# Side-chain preferences of a nanobody modeled against cysteine dioxygenase

The target is a cysteine dioxygenase from Actinomadura, possibly a single domain of the enzyme. The site spans a short helix, several strands and adjoining loops, and mixes charged and hydrophobic side chains. All structures and binding outcomes here are computed, and none has been tested experimentally.

Target sequence: MVPDLTMRGQDDPHGRAVAVRPPTAGQLAARVRELAARPDEWWRLVRFDADRPRNVPLDDETWLTTWLTTWPPGHGGTVHGGVSTLVAGELAVVTITERGVTERPLRANRVRVHGASQALTNPGPAFAVSLHAGVAR

Starting nanobody: DVQLVESGGGVVQPGGSLRLSCVASGYTGSFDYMGWYRQAPGKEREKVAHIIIDDYTKYADSAKGRFTISRDESKNTVYLQMNSLRPEDTAAYYCRASPGDPLNAYWGQGTLVTVSS

Structure prediction before any mutation:
Amino acid sequence: MVPDLTMRGQDDPHGRAVAVRPPTAGQLAARVRELAARPDEWWRLVRFDADRPRNVPLDDETWLTTWLTTWPPGHGGTVHGGVSTLVAGELAVVTITERGVTERPLRANRVRVHGASQALTNPGPAFAVSLHAGVAR
Amino acid sequence: DVQLVESGGGVVQPGGSLRLSCVASGYTGSFDYMGWYRQAPGKEREKVAHIIIDDYTKYADSAKGRFTISRDESKNTVYLQMNSLRPEDTAAYYCRASPGDPLNAYWGQGTLVTVSS
Repeated sequence: MVPDLTMRGQDDPHGRAVAVRPPTAGQLAARVRELAARPDEWWRLVRFDADRPRNVPLDDETWLTTWLTTWPPGHGGTVHGGVSTLVAGELAVVTITERGVTERPLRANRVRVHGASQALTNPGPAFAVSLHAGVAR
Repeated sequence: DVQLVESGGGVVQPGGSLRLSCVASGYTGSFDYMGWYRQAPGKEREKVAHIIIDDYTKYADSAKGRFTISRDESKNTVYLQMNSLRPEDTAAYYCRASPGDPLNAYWGQGTLVTVSS
């Protein structure tokens, strides 16, 4: 089921009313596919931090924001905001319960829609890179 | 608490210039994204320019060649130099900055720019 990315009401950032039409999951997915097809828009912004995943903002149009995340080997974190794609290396979805941890690999170059948040980890031996789009707050 | 405070707006004649400033306070790290947005009466808010890591910039078509975004990381301040102003540049101008989480960026209160004879 495609998550509902529609904002619940609209806020003026400091008391001014603003009318906004949030992007759909399809629009977010399309933007991520476009970015994945145009590495010249983001490859120079890739930053590696050996100690933790690093988010690097790419663009923030009205209600749609895009970023990339770099993932050191063996490290994980939570991704928010709806849509992602793996463009380099390996990533897996992490589910943590009282009974243990499970990991399910993501397919490269496939757009994943993932509700409000998703726990991911890099099980591979090299840095991974993912692209993301979400509804800006 | 993070706060963004814009200044530098005012009334100017066509062809004039203004320099907007936005100072961020209440955050000890750096902002990887800073941008200027504007909203004219009856219109949707639009991005004017942004500056991201390594000072890469992007401009709306309406701003290219007339506006320059820059920043001073030591003061957590972003600027918008607006030259050759036109009546259609009349709007409330807002600063936006992200300190880390791309989905939870902050907005300033806005500063009014009026271009009229």

Residues are numbered sequentially along each chain, not by an antibody scheme. In the starting model, the binder's CDR1 lies against target R54 and P57–D60, CDR2 reaches target R44, L45, R47, V56 and D59, and CDR3 meets target N55, D60, W67, H80 and R137. The starting design serves as the first lead.

## 1. N104D

For N104D in CDR3, predicted binding is unchanged relative to the current lead. Binder N104 hydrogen-bonds to and packs against target R137. Aspartate could in principle pair with that arginine, but it makes no stable contact, and binder W107 also leaves target P13. These interactions appear dispensable. The mutation is not kept.

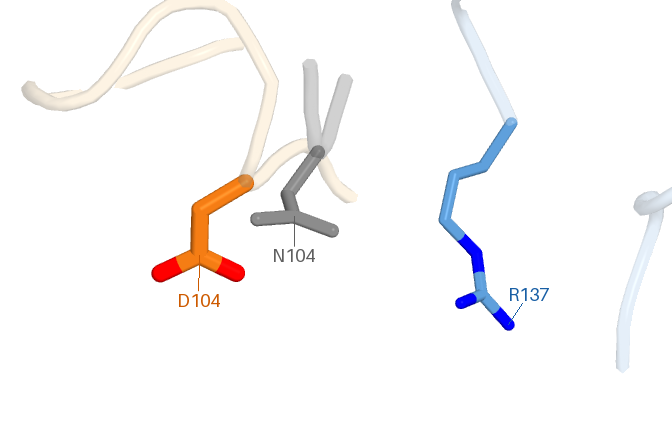
N104D beside target R137, with the old side chain in gray, the new one in orange and target residues in blue. In every panel, a dashed line is a polar contact in that particular model; some don't hold up in repeat predictions, and the text doesn't count them.

## 2. L103V

The binder is altered by L103V in CDR3, and its predicted grip loosens. Leucine rests against target W67 and H80. The shorter valine keeps H80 and touches R137 but loses W67 as the binder shifts. Reaching the tryptophan ring probably matters, and leucine stays.

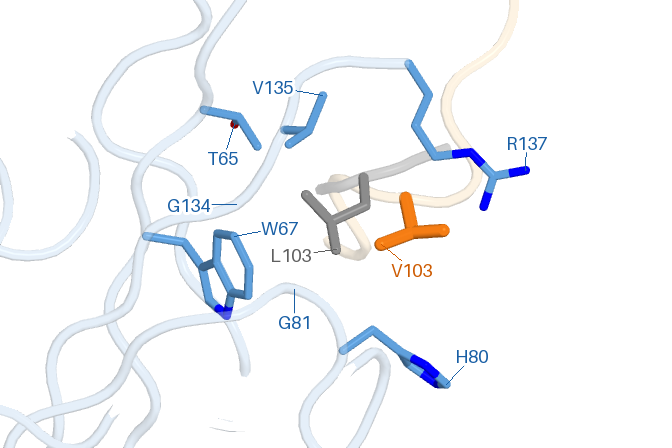
L103V among target T65, W67, H80 and R137.

## 3. G100Q

When G100Q is introduced into CDR3, predicted binding is essentially unchanged. Glycine only grazes target N55, whereas glutamine hydrogen-bonds to it through the backbone. Binder Y37 also gains contact with target T62. Neither addition yields a clear benefit, so the lead stands.

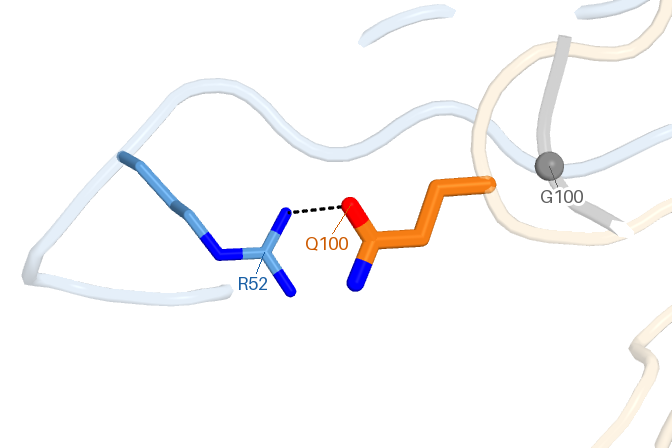
G100Q near target R52.

## 4. D32E

The CDR1 mutant D32E looks like a step backward in predicted binding. Both acids form a salt bridge with target R54 and pack against P57, and the mutant adds contact between binder R45 and target H14. The contacts do not explain the decline. Aspartate is retained.

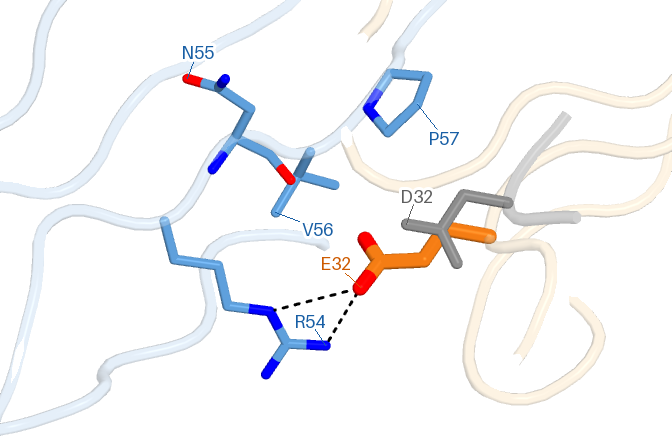
D32E beside target R54, N55, V56 and P57.

## 5. I53L

For the binder carrying I53L in CDR2, association is predicted to be favored over the current lead. Both isomers pack against target L45, R47 and V56. Binder I52 gains target L58, while binder Y33 loses its packing on target D59 and binder D54 loses its salt bridge to target R47. Leucine branches farther from the backbone, which may seat CDR2 better on this largely hydrophobic patch. I53L is carried forward.

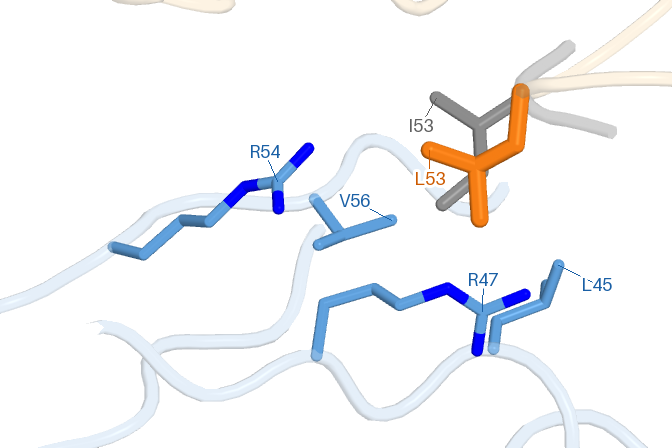
I53L among target L45, R47, R54 and V56.

## 6. N104W

With N104W in CDR3, predicted binding matches the current lead, where N104 has no stable target contact. Tryptophan packs against target M7 and R8, and the binder shifts so that its residues 105–107 engage target Q10. Binder P102 meanwhile loses target N55. The added contacts near the target's N-terminus bring no net gain, and the mutation is dropped.

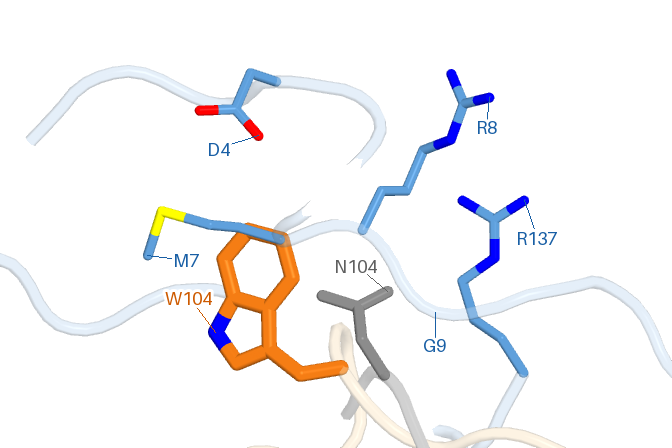
N104W near target M7, R8 and R137.

## 7. I52M

Altering CDR2 by I52M greatly loosens the predicted grip. Isoleucine packs against target L45 and L58, but the methionine variant cannot be placed on the target with confidence, so its contacts are unknown. A compact, branched side chain may suit these leucines better than a long, flexible one. Isoleucine stays.

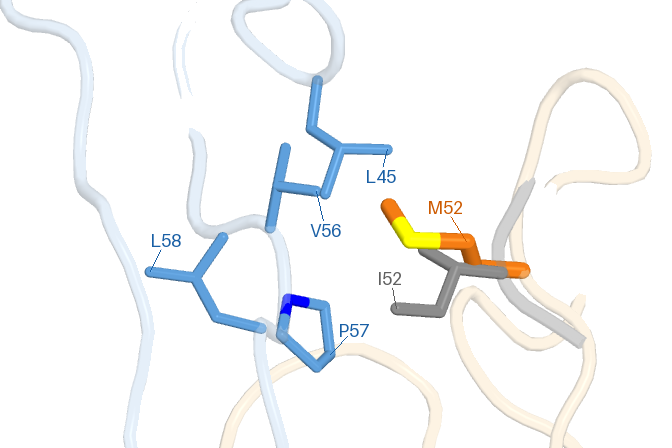
I52M, with the variant overlaid on the earlier design's pose, near target L45, V56, P57 and L58.

## 8. R96Y

When R96Y enters CDR3 of the current lead, predicted binding is sharply weakened. Arginine packs against target D60 and forms a salt bridge with it, whereas tyrosine finds no lasting partner. Binder Y37 also loses its hydrogen bond to the target D60 backbone, and binder K47 its salt bridge to target E61. New packing of binder L103 on target T65 does not compensate. The positive charge likely anchors this acidic stretch, and arginine is retained.

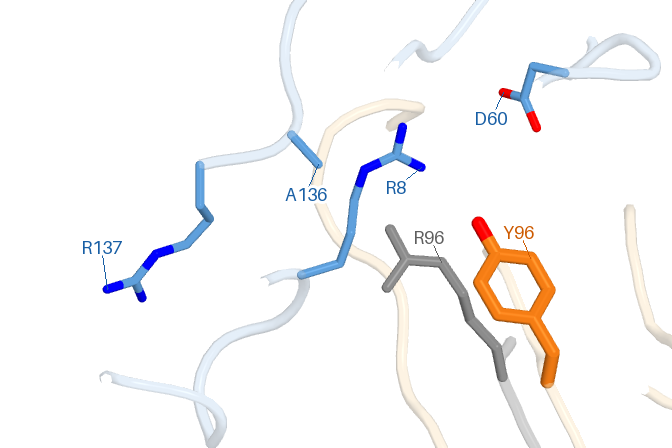
R96Y near target R8, D60, A136 and R137.

## 9. Y33S

In the model, the CDR1 mutant Y33S looks like a large setback for binding. Tyrosine spans target P57 and D60, while serine reaches only P57. The binder shifts, its K47 loses target E61, and its W107 meets target M7. The broad aromatic ring probably helps hold the binder over the acidic stretch. The lead is unchanged.

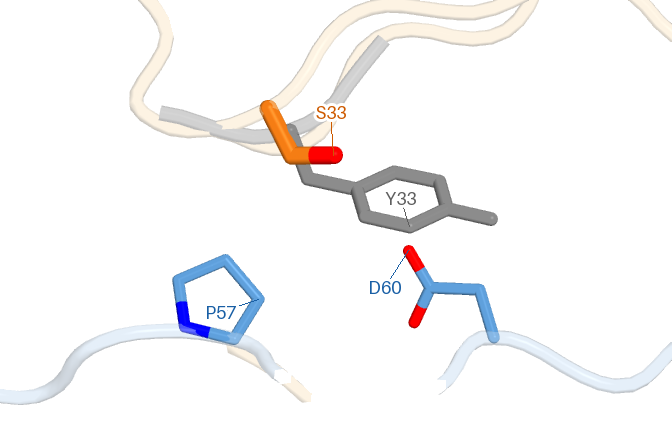
Y33S beside target P57 and D60.

## 10. G100K

The CDR3 variant G100K is predicted to associate more favorably than the current lead. Glycine and lysine both make a backbone hydrogen bond to target N55 here, and the lysine forms no salt bridge. The one gain lies elsewhere, where binder L103 packs on target T65. An indirect effect on the loop is possible, but the contacts leave the cause open. G100K joins the lead.

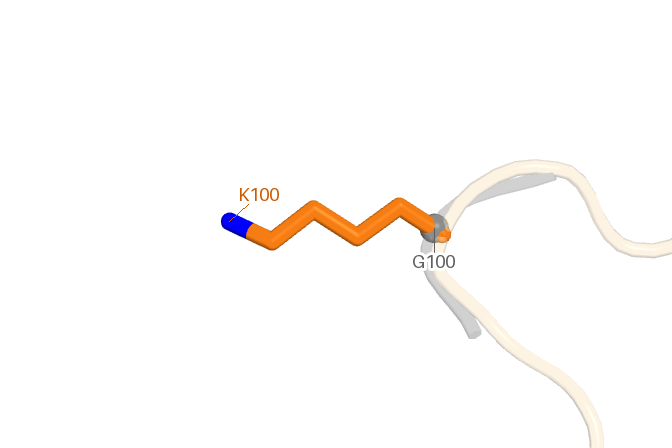
G100K, with no target residue close enough to be drawn.

## 11. L53V

For L53V in CDR2, predicted binding is weaker than in the current lead. Valine keeps target L45 and V56 but no longer reaches R47. Binder I52 loses target L58 and binder L103 loses target H80, although binder D32 regains target P57 and binder D54 again pairs with target R47. Filling the patch seems to matter more than that salt bridge, so leucine stays.

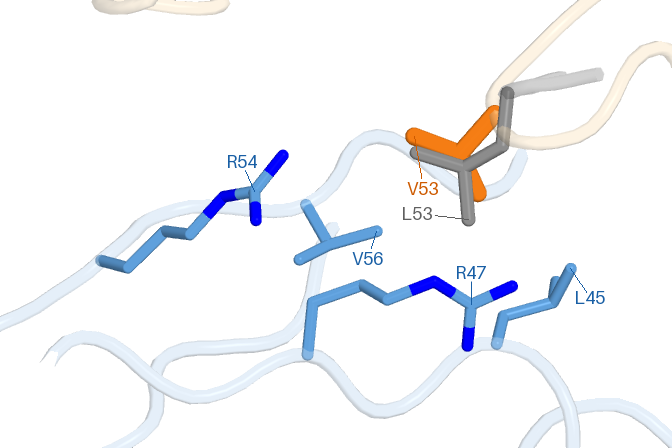
L53V among target L45, R47, R54 and V56.

## 12. L103T

The substitution L103T in CDR3 loosens the binder's predicted hold. Leucine now packs against target T65, W67, H80 and G134, of which threonine keeps only W67. The binder shifts and its D32 gains target P57. Valine and threonine keep different rings and both fall short, suggesting that leucine's length is needed to span W67 and H80 together. The mutation is discarded.

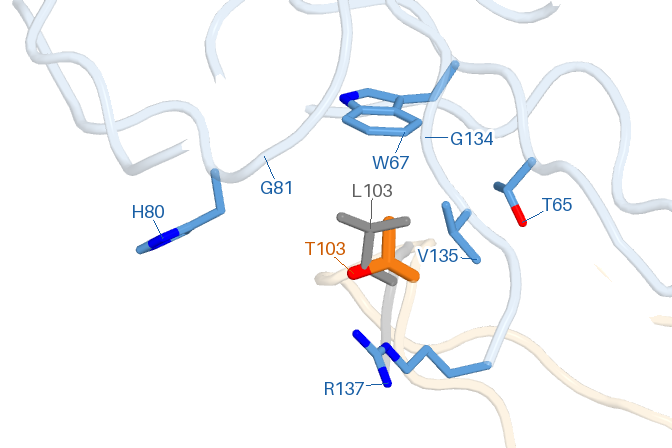
L103T among target T65, W67, H80 and G134.

## 13. P99G

When P99G is introduced into CDR3, predicted binding improves. Proline has no stable target contact, and glycine only brushes target P57. The binder repositions, however, bringing its D32 onto target P57 and its L103 onto target A136. Removing the proline ring frees the backbone and may let the loop settle more closely. P99G is carried forward.

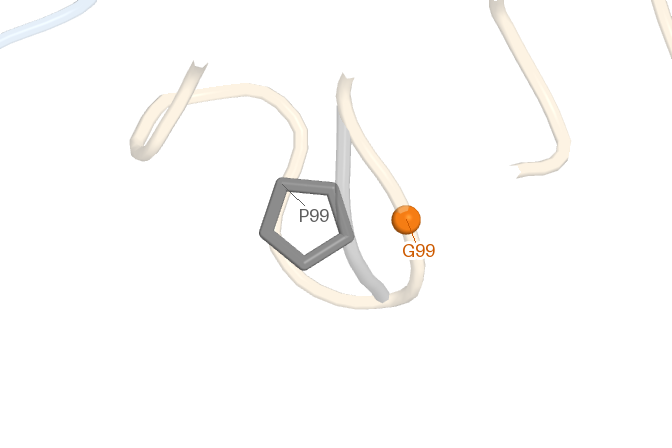
P99G, with no target residue near enough to appear.

## 14. K100S

The CDR3 mutant K100S looks level with the current lead in predicted binding. Serine preserves the backbone hydrogen bond to target N55, while binder Y33 loses packing on target D59. Lysine's charge and length therefore appear unnecessary in this lead. With no gain from serine, K100 stays.

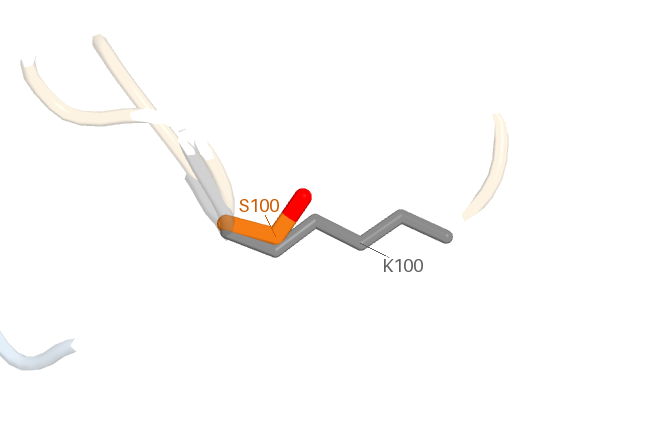
K100S, with no target residue within drawing range.

## 15. L53D

For the binder carrying L53D in CDR2, predicted association is strongly disfavored relative to the current lead. Leucine covers target L45, R47 and V56, whereas aspartate only skims R47 despite its opposite charge. The binder shifts, and its K47, L103 and W107 lose target E61, A136 and T62, respectively. Binder R45 gains a backbone hydrogen bond to target T62. A short, charged side chain probably cannot replace the hydrophobic packing, and leucine is retained.

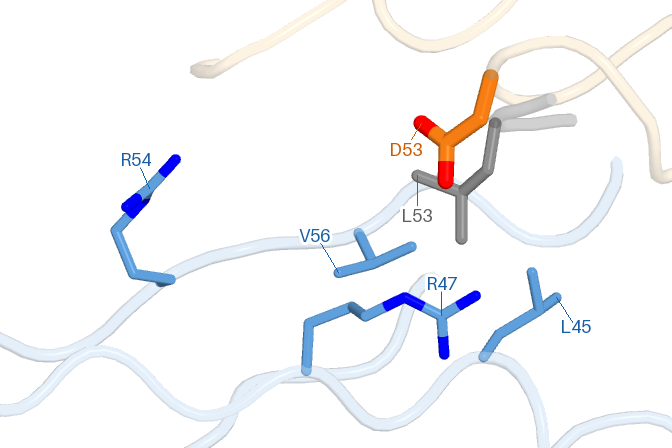
L53D among target L45, R47, R54 and V56.

## 16. A105L

With A105L in CDR3, predicted binding remains on par with the current lead. Alanine makes marginal contact with target D60, while leucine packs against D60 and A136. Binder Y37 and K47 gain hydrogen bonds to target D60, and binder I52 gains target P57. However, binder Y33 loses its hydrogen bond to the target D60 backbone, and binder L53 leaves target L45. The gains and losses seem to cancel, and the mutation is not kept.

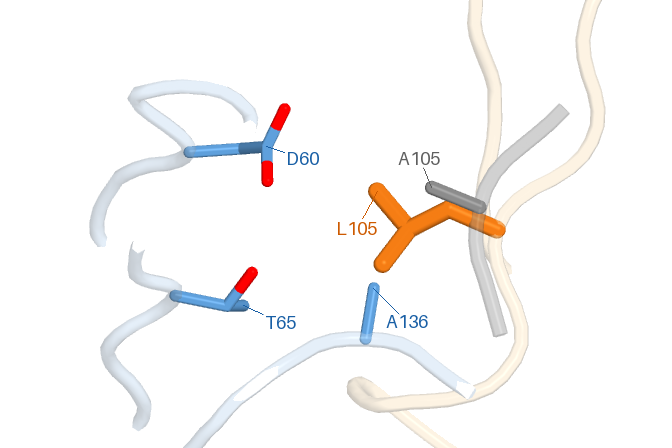
A105L near target D60, T65 and A136.

## Final design and target preferences

The best design combines I53L, P99G and G100K. It is predicted to bind far better than the starting nanobody, and its interface is modeled with confidence.

Final sequence: DVQLVESGGGVVQPGGSLRLSCVASGYTGSFDYMGWYRQAPGKEREKVAHIILDDYTKYADSAKGRFTISRDESKNTVYLQMNSLRPEDTAAYYCRASGKDPLNAYWGQGTLVTVSS

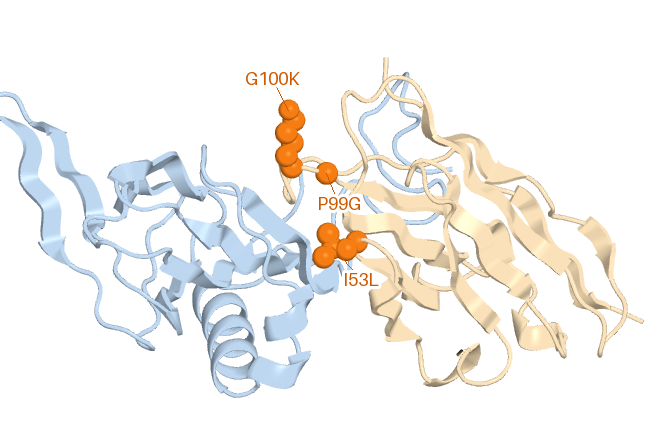
The final complex, with the target in pale blue, the binder in pale orange and the side chains that differ from the start as orange spheres.

The predictions favor positive charge facing the target's acidic D59–E61 stretch. Binder R96 pairs with target D60, supported by the aromatic ring of binder Y33. Binder K47 and K58 supply further salt bridges, though neither was mutated. Opposite target R54, binder position 32 fares better as aspartate than as glutamate.

The two largely hydrophobic patches favor branched aliphatic side chains of sufficient length. Binder I52 and L53 cover target L45, V56 and L58, while binder L103 spans target W67 and H80 and extends toward G134–A136. Within CDR3, glycine is preferred to proline at 99, and lysine and serine perform alike at 100. The substitutions tried at 104 and 105 offer no advantage.

The models argue most strongly against methionine at binder position 52, aspartate at 53, and losing R96 or the ring of Y33. Shortening L53 or L103 is also disfavored.